The starting design was a 72-residue minibinder modelled against a bacteriocin biosynthesis cyclodehydratase domain-containing protein from Corynebacterium. All structures and effects on binding described here came from computation, not experiment.

Target sequence: MRDSTTVQFAPGATVLLRGPASIQFGIDATRSGVIETPVAAALADVLSCLRVPTRLDALAERARRACGLSENDTLSLVAELVSYRVLLTGTPRPVALIGRSPLAAAITPLLVAARIPVRAPLRGESPERFLDNCDPTIPLVVVDQLSAATIFAHALRRHTGPTFAASLIDARTFLGPLKTGHGGPCLHCTHLYHHDRDANWGRVTRQARANPTPPDPLVVAAGAAAAACIIRRLCGAPDPPGVSAPAPERGTFVVVDPFGPVPFTRDVLDPHPSCPVCY

Starting binder sequence: MVEFSFSFPISPLIRFRIIFYVDGDSERGREIIVRIRLLRFWYRAFRRSGGDSPRIRRYFRRQIRRLMDQIR

The predicted pose of the binder on its target:
Amino acid sequence: MRDSTTVQFAPGATVLLRGPASIQFGIDATRSGVIETPVAAALADVLSCLRVPTRLDALAERARRACGLSENDTLSLVAELVSYRVLLTGTPRPVALIGRSPLAAAITPLLVAARIPVRAPLRGESPERFLDNCDPTIPLVVVDQLSAATIFAHALRRHTGPTFAASLIDARTFLGPLKTGHGGPCLHCTHLYHHDRDANWGRVTRQARANPTPPDPLVVAAGAAAAACIIRRLCGAPDPPGVSAPAPERGTFVVVDPFGPVPFTRDVLDPHPSCPVCY
Amino acid sequence: MVEFSFSFPISPLIRFRIIFYVDGDSERGREIIVRIRLLRFWYRAFRRSGGDSPRIRRYFRRQIRRLMDQIR
């Protein structure tokens, strides 16, 4: 870790005295991580500066003055806290977000709060022109474009970064399937799976696009939160402490159903066997 | 509920500790306790042999977290 590096608390992480010789980094000790040290009170005070980005050399000097910690001891502590995801270094890689729906508007501020740069088409810019100028390796999300699935499946053939669709459908939000690499599943695979279940899918999605229904804000919020979790992992933003959920993999497909008995389901889908884009 | 912890020295003054609770009366909980004890045994063996490193600590932390996720 370099002296010019800055570190700060991850969102939701903090420093609390657990006892006279103990610090924890959140309310739930089983998630937060704990430090045991005879200098707990002084160290907790020093670490409180990490609510904002702080240079490692400045942190080490504060820890030396207040706690008598060597620079190496401070750097070792920081490395462990970064490894446990209590502290963050660096900036996540950006994501491209295409779509101008309430769901897209709800996703964006969650990513900004996680320090993820969001690339989106300018007003009046076609998605094709945007994609031509976009880094093809970054994660990309297509939001509420059910009726254009084939168009986007073809437009994204040159994009090498992970891609998925986020679609609000009635009282649920559908995320994925996640495309990684050259094969499917792609956005058109999603259309084909829906069509398999209902041959009238194309007819009804075209009507819904022509006469959009205002979405339920709760479905938007729940769907946006779930989408942001996937995007954070794709952008290299770390999970919170105490989480060991698997990384999103090819074919990851999530349904967010806040009014159902199982509010969150995850599955893995294969490329659709009839997809003209993936084969 | 049984408390377990897994501790790592960071410096002479500082130890990092992971705390978790497991229901020792359930069959799933008893199985997880056995697996946690095995992981702790192997970690201590690695430390005694001088193999303790940030990479090894991350591996054992990850394995413990995965087990804990199975009971949450």
């Amino acid at each position: 870790m370099r002296d010019s590096t800055t570190v700060q608390f991850a969102p939701g992480a903090t420093v609390l005295l657990r006892g006279p010789a103990s610090i924890q980094f959140g309310i739930d000790a089983t998630r937060s991580g704990v430090i045991e040290t005879p200098v707990a009170a002084a160290l907790a005070d020093v670490l409180s500066c990490l609510r904002v980005p702080t240079r490692l050399d400045a942190l080490a000097e504060r820890a030396r003055r207040a706690c008598g910690l060597s620079e190496n001891d401070t750097l070792s502590l920081v490395a462990e806290l970064v490894s446990y995801r209590v502290l963050l270094t660096g900036t996540p890689r950006p994501v491209a977000l295409i779509g101008r729906s309430p769901l897209a508007a709800a996703i964006t501020p969650l990513l900004v709060a996680a320090r993820i740069p969001v690339r989106a088409p300018l007003r009046g810019e076609s998605p094709e022109r945007f994609l031509d100028n976009c880094d093809p390796t970054i994660p990309l999300v297509v939001v509420d474009q059910l009726s254009a699935a084939t168009i986007f499946a073809h437009a994204l053939r040159r994009h090498t970064g992970p891609t998925f669709a986020a679609s609000l459908i009635d009282a649920r939000t559908f995320l994925g399937p996640l495309k990684t690499g050259h094969g499917g599943p792609c956005l058109h695979c999603t259309h084909l799976y829906h069509h398999d279940r209902d041959a009238n899918w194309g007819r009804v999605t075209r009507q819904a696009r022509a006469n959009p229904t205002p979405p339920d804000p709760l479905v938007v919020a729940a769907g946006a939160a779930a989408a942001a979790c996937i995007i954070r992992r794709l952008c290299g933003a770390p999970d919170p402490p105490g989480v060991s959920a698997p990384a999103p993999e090819r074919g990851t497909f999530v349904v967010v159903d806040p009014f159902g008995p199982v509010p969150f389901t995850r599955d893995v889908l294969d490329p659709h066997p009839s997809c003209p884009v993936c084969y | 509920m049984v408390e377990f912890s897994f501790s790592f020295p960071i410096s002479p003054l500082i130890r990092f500790r992971i705390i978790f609770y497991v229901d020792g009366d359930s069959e799933r909980g008893r199985e997880i306790i056995v697996r946690i004890r095995l992981l702790r045994f192997w970690y201590r063996a690695f430390r005694r042999s001088g193999g303790d490193s940030p990479r090894i600590r991350r591996y054992f932390r990850r394995q413990i977290r995965r087990l804990m996720d199975q009971i949450r």

The binder's second strand paired with the target's V34–E36 strand through backbone hydrogen bonds from R15 and R17. Binder I10, I14 and F16 covered a largely hydrophobic target surface that included I35, L77 and Y84. From the binder's second helix, R57 and R61 formed salt bridges with target E80, while R65 and D69 reached the target loop around G242–S244. Each trial edited the best design so far, called the parent.

Trial 1 made P12D/L13M/F16N/Y21F, and engagement was predicted to be severely impaired. No reliable pose emerged. Binder F16 had lain against target G33, I35, E80, L81 and Y84, so a small polar asparagine there was a plausible cause, though the edits could not be separated.

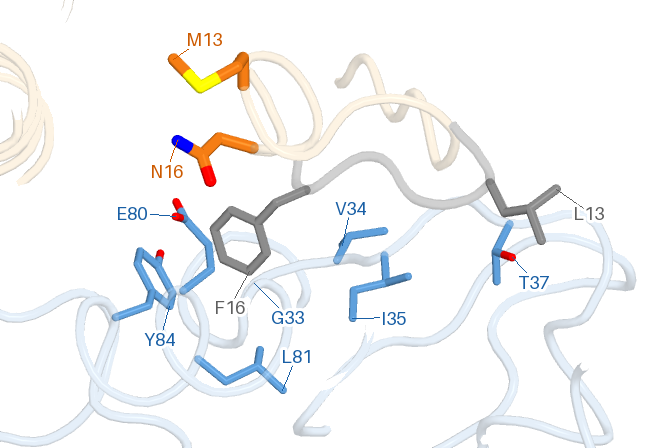
F16N and L13M on the parent's pose near target I35, T37 and Y84, with old side chains gray, new ones orange and target residues blue. Only one of the repeated predictions is pictured each time, with dashes for its possible hydrogen bonds; the text counts only contacts that most of the models share.

In trial 2, the I14K/R17L/I19N/R61T variant lost much of its predicted affinity and could not be placed confidently. Two hydrophobic strand residues became polar, and the arginines that bridged to target E36 and E80 were removed. Any of these changes could have contributed.

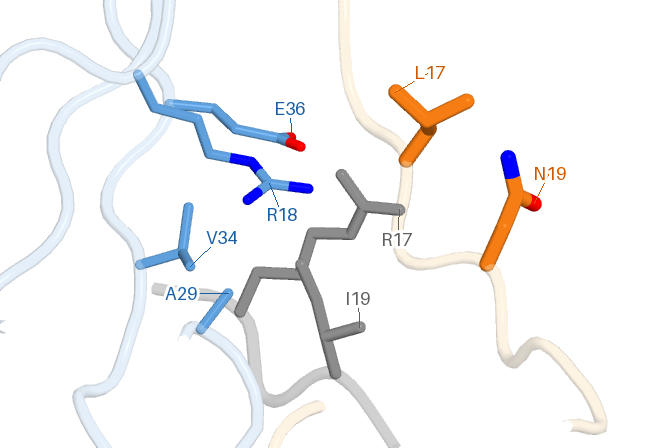
R17L and I19N on the parent's pose near target R18, V34 and E36.

Trial 3 tested I14G, whose computed effect was unfavorable. Binder I14 had nestled against target I35, L69 and L77, and without it the pose was uncertain. Glycine probably left that hydrophobic patch uncovered and may also have loosened the strand.

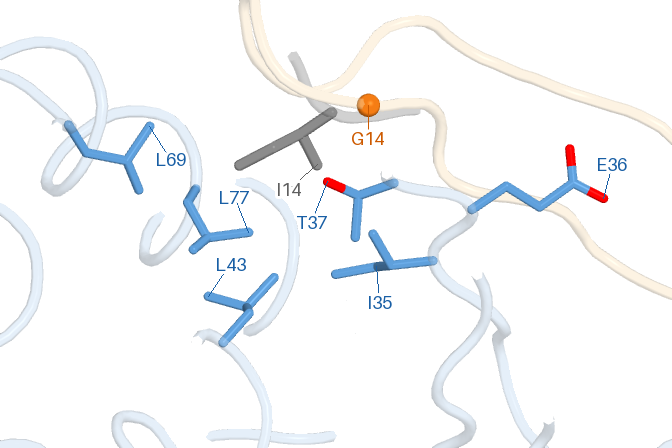
I14G beside target I35, L69 and L77.

Trial 4 introduced D69H, and the modelled hold was neither firmer nor looser than the parent's. The binder's aspartate had hydrogen-bonded to target S244, which histidine only grazed. That bond apparently contributed little.

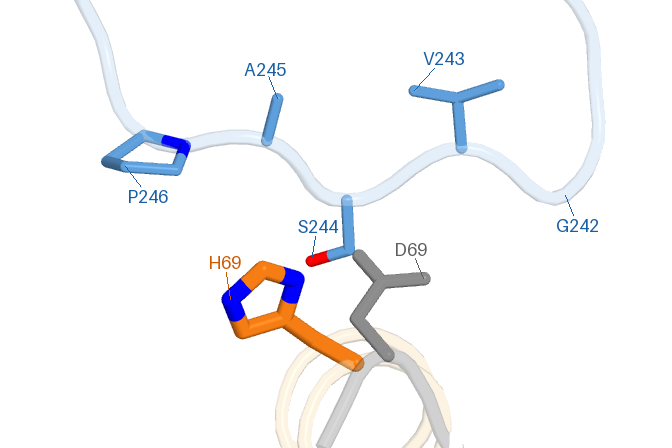
D69H beside the target's G242–P246 loop.

Trial 5 set L13E/F16K/I19S/R72E against the parent, and the variant was predicted to bind far more weakly. It had no dependable pose. Charges replaced the binder side chains lying on target L69 and Y84, and serine replaced the isoleucine on target V34. Burying charged groups is costly, which may explain part of the loss.

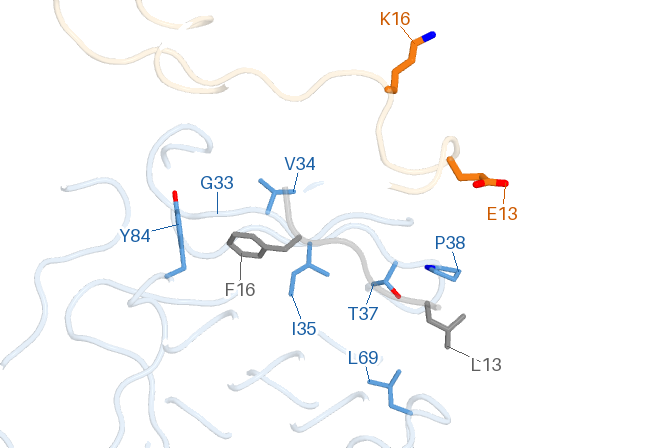
F16K and L13E on the parent's pose near target I35, L69 and Y84.

With R15V/R17F in trial 6, engagement was expected to be greatly impaired. The model gave no trustworthy pose. Binder R17 lost the charge that had paired with target E36, but both new residues could in principle keep the backbone bonds, so the contacts did not fully explain so large a drop.

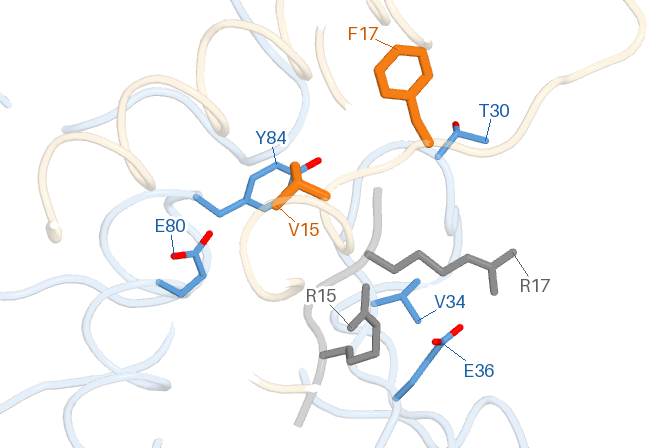
R17F and R15V on the parent's pose near target V34 and E36.

In trial 7, the F8Q/I18Q/R65K/D69K variant fell sharply in predicted affinity. Its placement was unresolved. Binder I18 had rested on target Y84, and the lysines added net positive charge near target R31. Binder F8 had no steady target contact, so its replacement may instead have disturbed the fold.

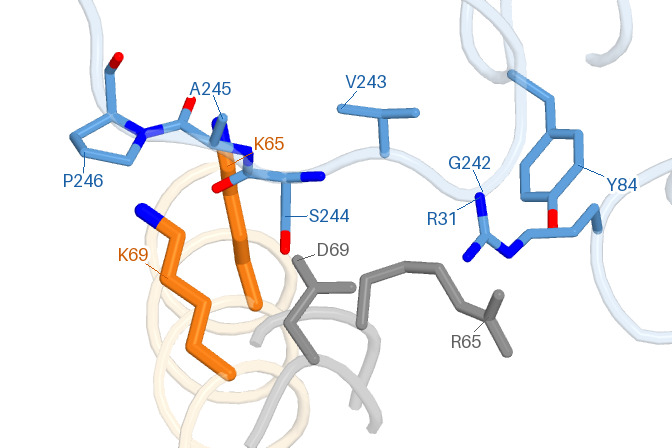
R65K and D69K on the parent's pose near target R31, G242 and S244.

Trial 8 tested R65E, whose computed effect was favorable. The binder's arginine had hydrogen-bonded to the backbone of target T30 but sat near the like charge of target R31. Glutamate instead formed a salt bridge with target R85 and lay against Y84 and S244. Reversing the charge likely suited this arginine-flanked site, and the variant became the parent.

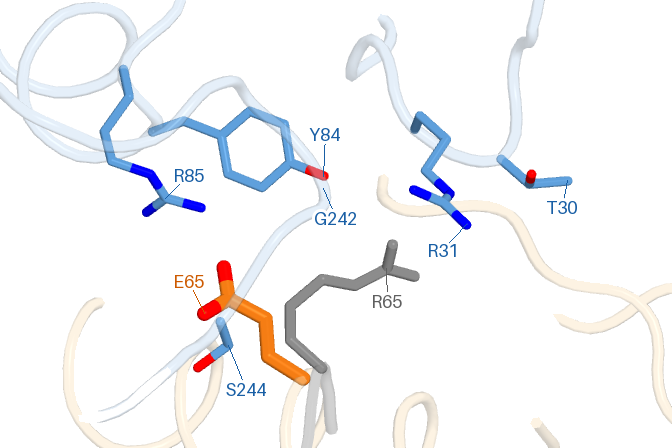
R65E among target R31, Y84, R85 and S244.

Trial 9 made I14F/R17M, and the modelled hold was firmer than the parent's. Binder F14 kept target L69 and L77, gave up I35, and reached T37 and D73. Binder M17 preserved the backbone pairing with target V34, losing both the E36 salt bridge and the like-charge approach to R18. Fuller packing, less repulsion or both may have helped. The pair was carried forward.

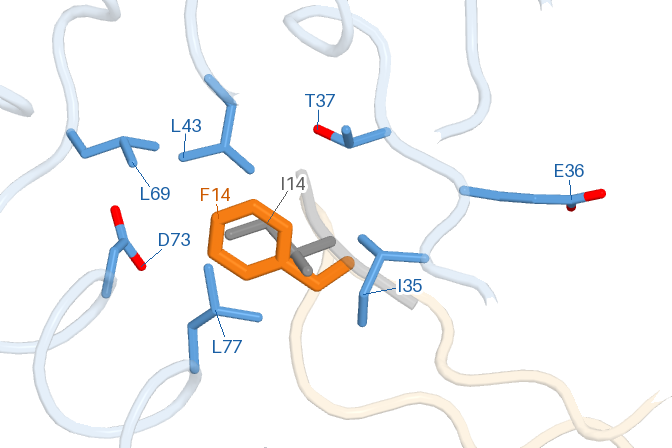
I14F among target T37, L69, D73 and L77.

Trial 10 compared F16M/R47L/M68Q/R72Q with this parent, and the variant was predicted to bind more weakly. Binder M16 kept target I35 and Y84 but lost G33 and L81, while L47 made no steady contact. The new glutamines hydrogen-bonded to target T30 and R31, apparently without making up for what was lost.

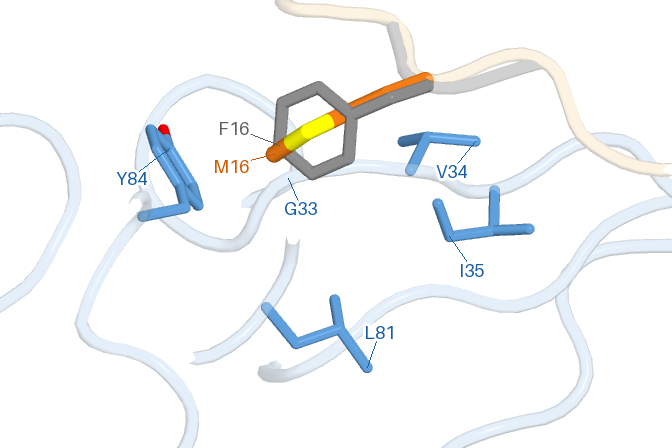
F16M near target G33, I35, L81 and Y84.

With F4V/M17K/I18H/E27P in trial 11, engagement was expected to be enhanced. Binder K17 restored the salt bridge to target E36 without arginine's close approach to R18, and H18 stayed against target Y84. Binder V4 and P27 had no steady target contacts, although Y21 gained a hydrogen bond to target R18. The salt bridge was an attractive but unisolated explanation, and all four edits passed into the parent.

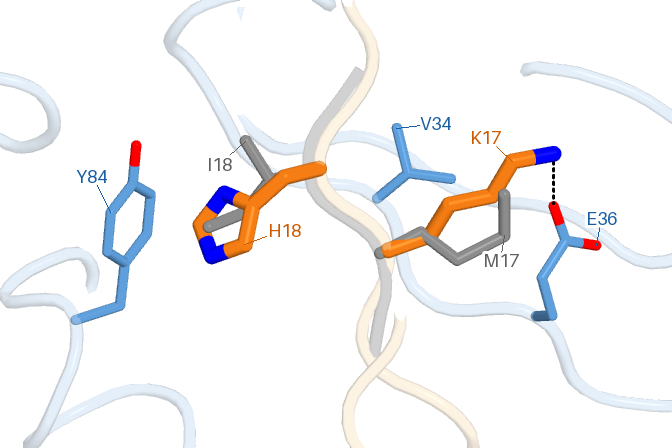
M17K and I18H beside target V34, E36 and Y84.

In trial 12, the F16M variant lost a great deal of predicted affinity. Methionine still touched target G33, I35 and Y84, but no longer E80 or L81, and binder I10, I19 and Y21 each lost a contact. Because this edit stood alone, it suggested that hydrophobicity was not enough here: the broad, rigid ring probably filled the site and steadied its neighbors.

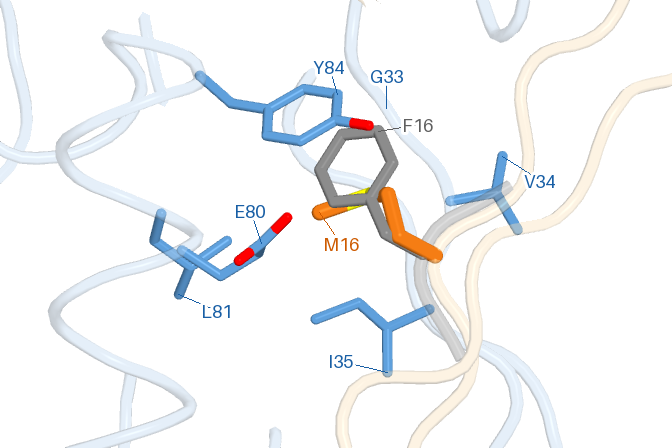
F16M among target I35, E80, L81 and Y84.

Trial 13 tested L13M/K17R/E65Q/D69N, whose computed effect was neutral. Binder M13 added packing on target P38, V39, L69 and D73, and R17 kept the E36 salt bridge while again approaching target R18. The two amides gave up salt bridges to target R85 and R31. Gains may have offset losses, or those bridges mattered little, in which case R65E may have helped mainly by removing a positive charge. The parent was retained.

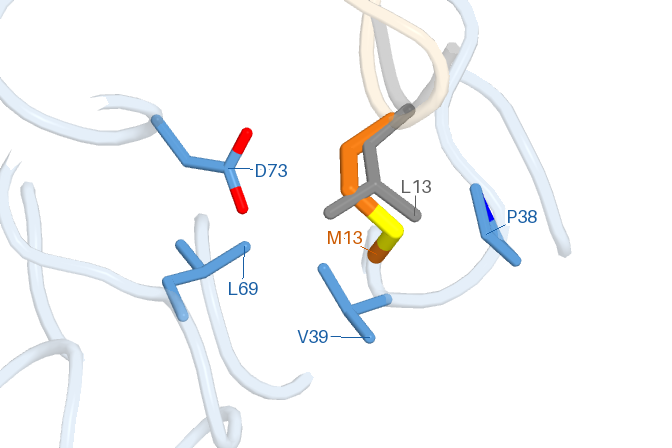
L13M beside target P38, V39, L69 and D73.

Trial 14 introduced E31A, and the modelled hold was about as firm as the parent's. This position in the binder's first helix had no steady target contact before or after, consistent with the unchanged result. The edit was not kept.

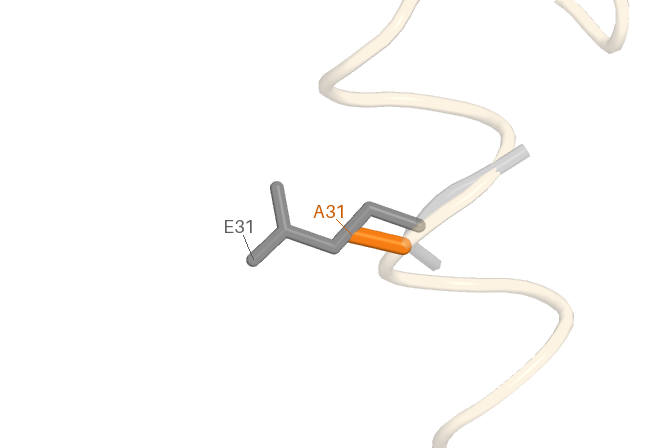
E31A, with no target residue near enough to draw.

Trial 15 set E3D/F14H/Y21G/E65M against the parent, and the variant was predicted to bind much more weakly. No convincing pose remained. A polar histidine replaced the binder ring lying on target L43, L69 and L77, glycine removed the tyrosine touching target R18 and T30, and methionine could not pair with target R85. The blame could not be apportioned.

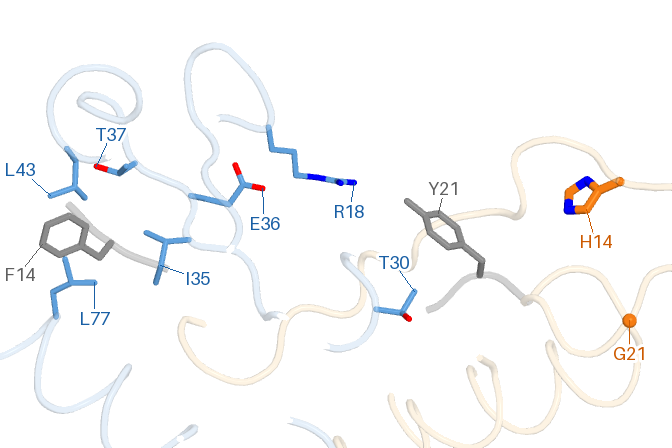
F14H and Y21G on the parent's pose near target R18, T30, L43 and L77.

With L13R/S53T/R61M/D69Q in trial 16, engagement was expected to be impaired. Binder R13 gained a hydrogen bond to the backbone of target G68, T53 made no steady contact, and Q69 lost the salt bridge to target R31. Binder M61 stayed on target Y84 but lost its bonds to E80 and S83. Since position 69 had tolerated other replacements, losing R61 was a reasonable suspect, though unproven.

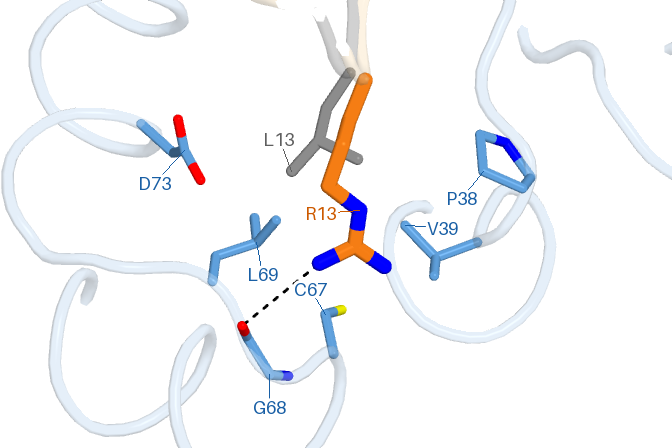
L13R near target G68, L69 and D73.

The best design was therefore the trial 11 variant, which differed from the start by F4V/I14F/R17K/I18H/E27P/R65E. It had a confidently modelled interface and was predicted to bind far better than the starting design.

Final binder sequence: MVEVSFSFPISPLFRFKHIFYVDGDSPRGREIIVRIRLLRFWYRAFRRSGGDSPRIRRYFRRQIERLMDQIR

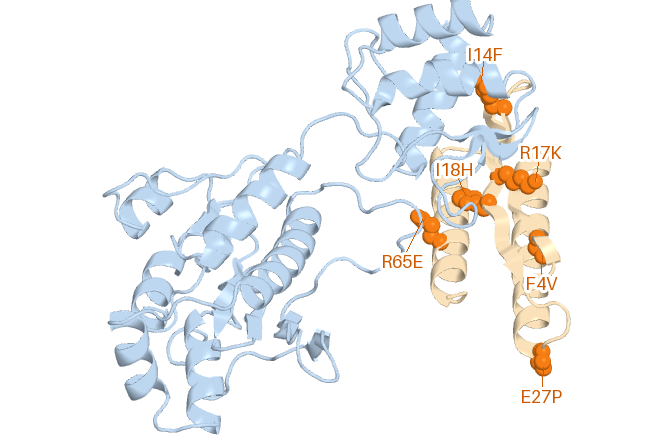
The final complex, with the target pale blue, the binder pale orange and side chains that differ from the start as orange spheres.

For this target, the predictions favored a binder strand that paired with target V34–E36 through positions 15 and 17 and presented large hydrophobic side chains at 14 and 16. Phenylalanine at 16 had the clearest support, while phenylalanine at 14 and lysine at 17, facing target E36, arrived alongside other edits. On the binder's helix, the predictions favored glutamate over arginine at 65, between target R31 and R85, and more tentatively arginine at 61 against target E80. Binder positions 31 and 69 appeared tolerant. The changes to avoid were glycine at 14, methionine at 16 and, judging only from combined edits, polar or charged side chains at either position.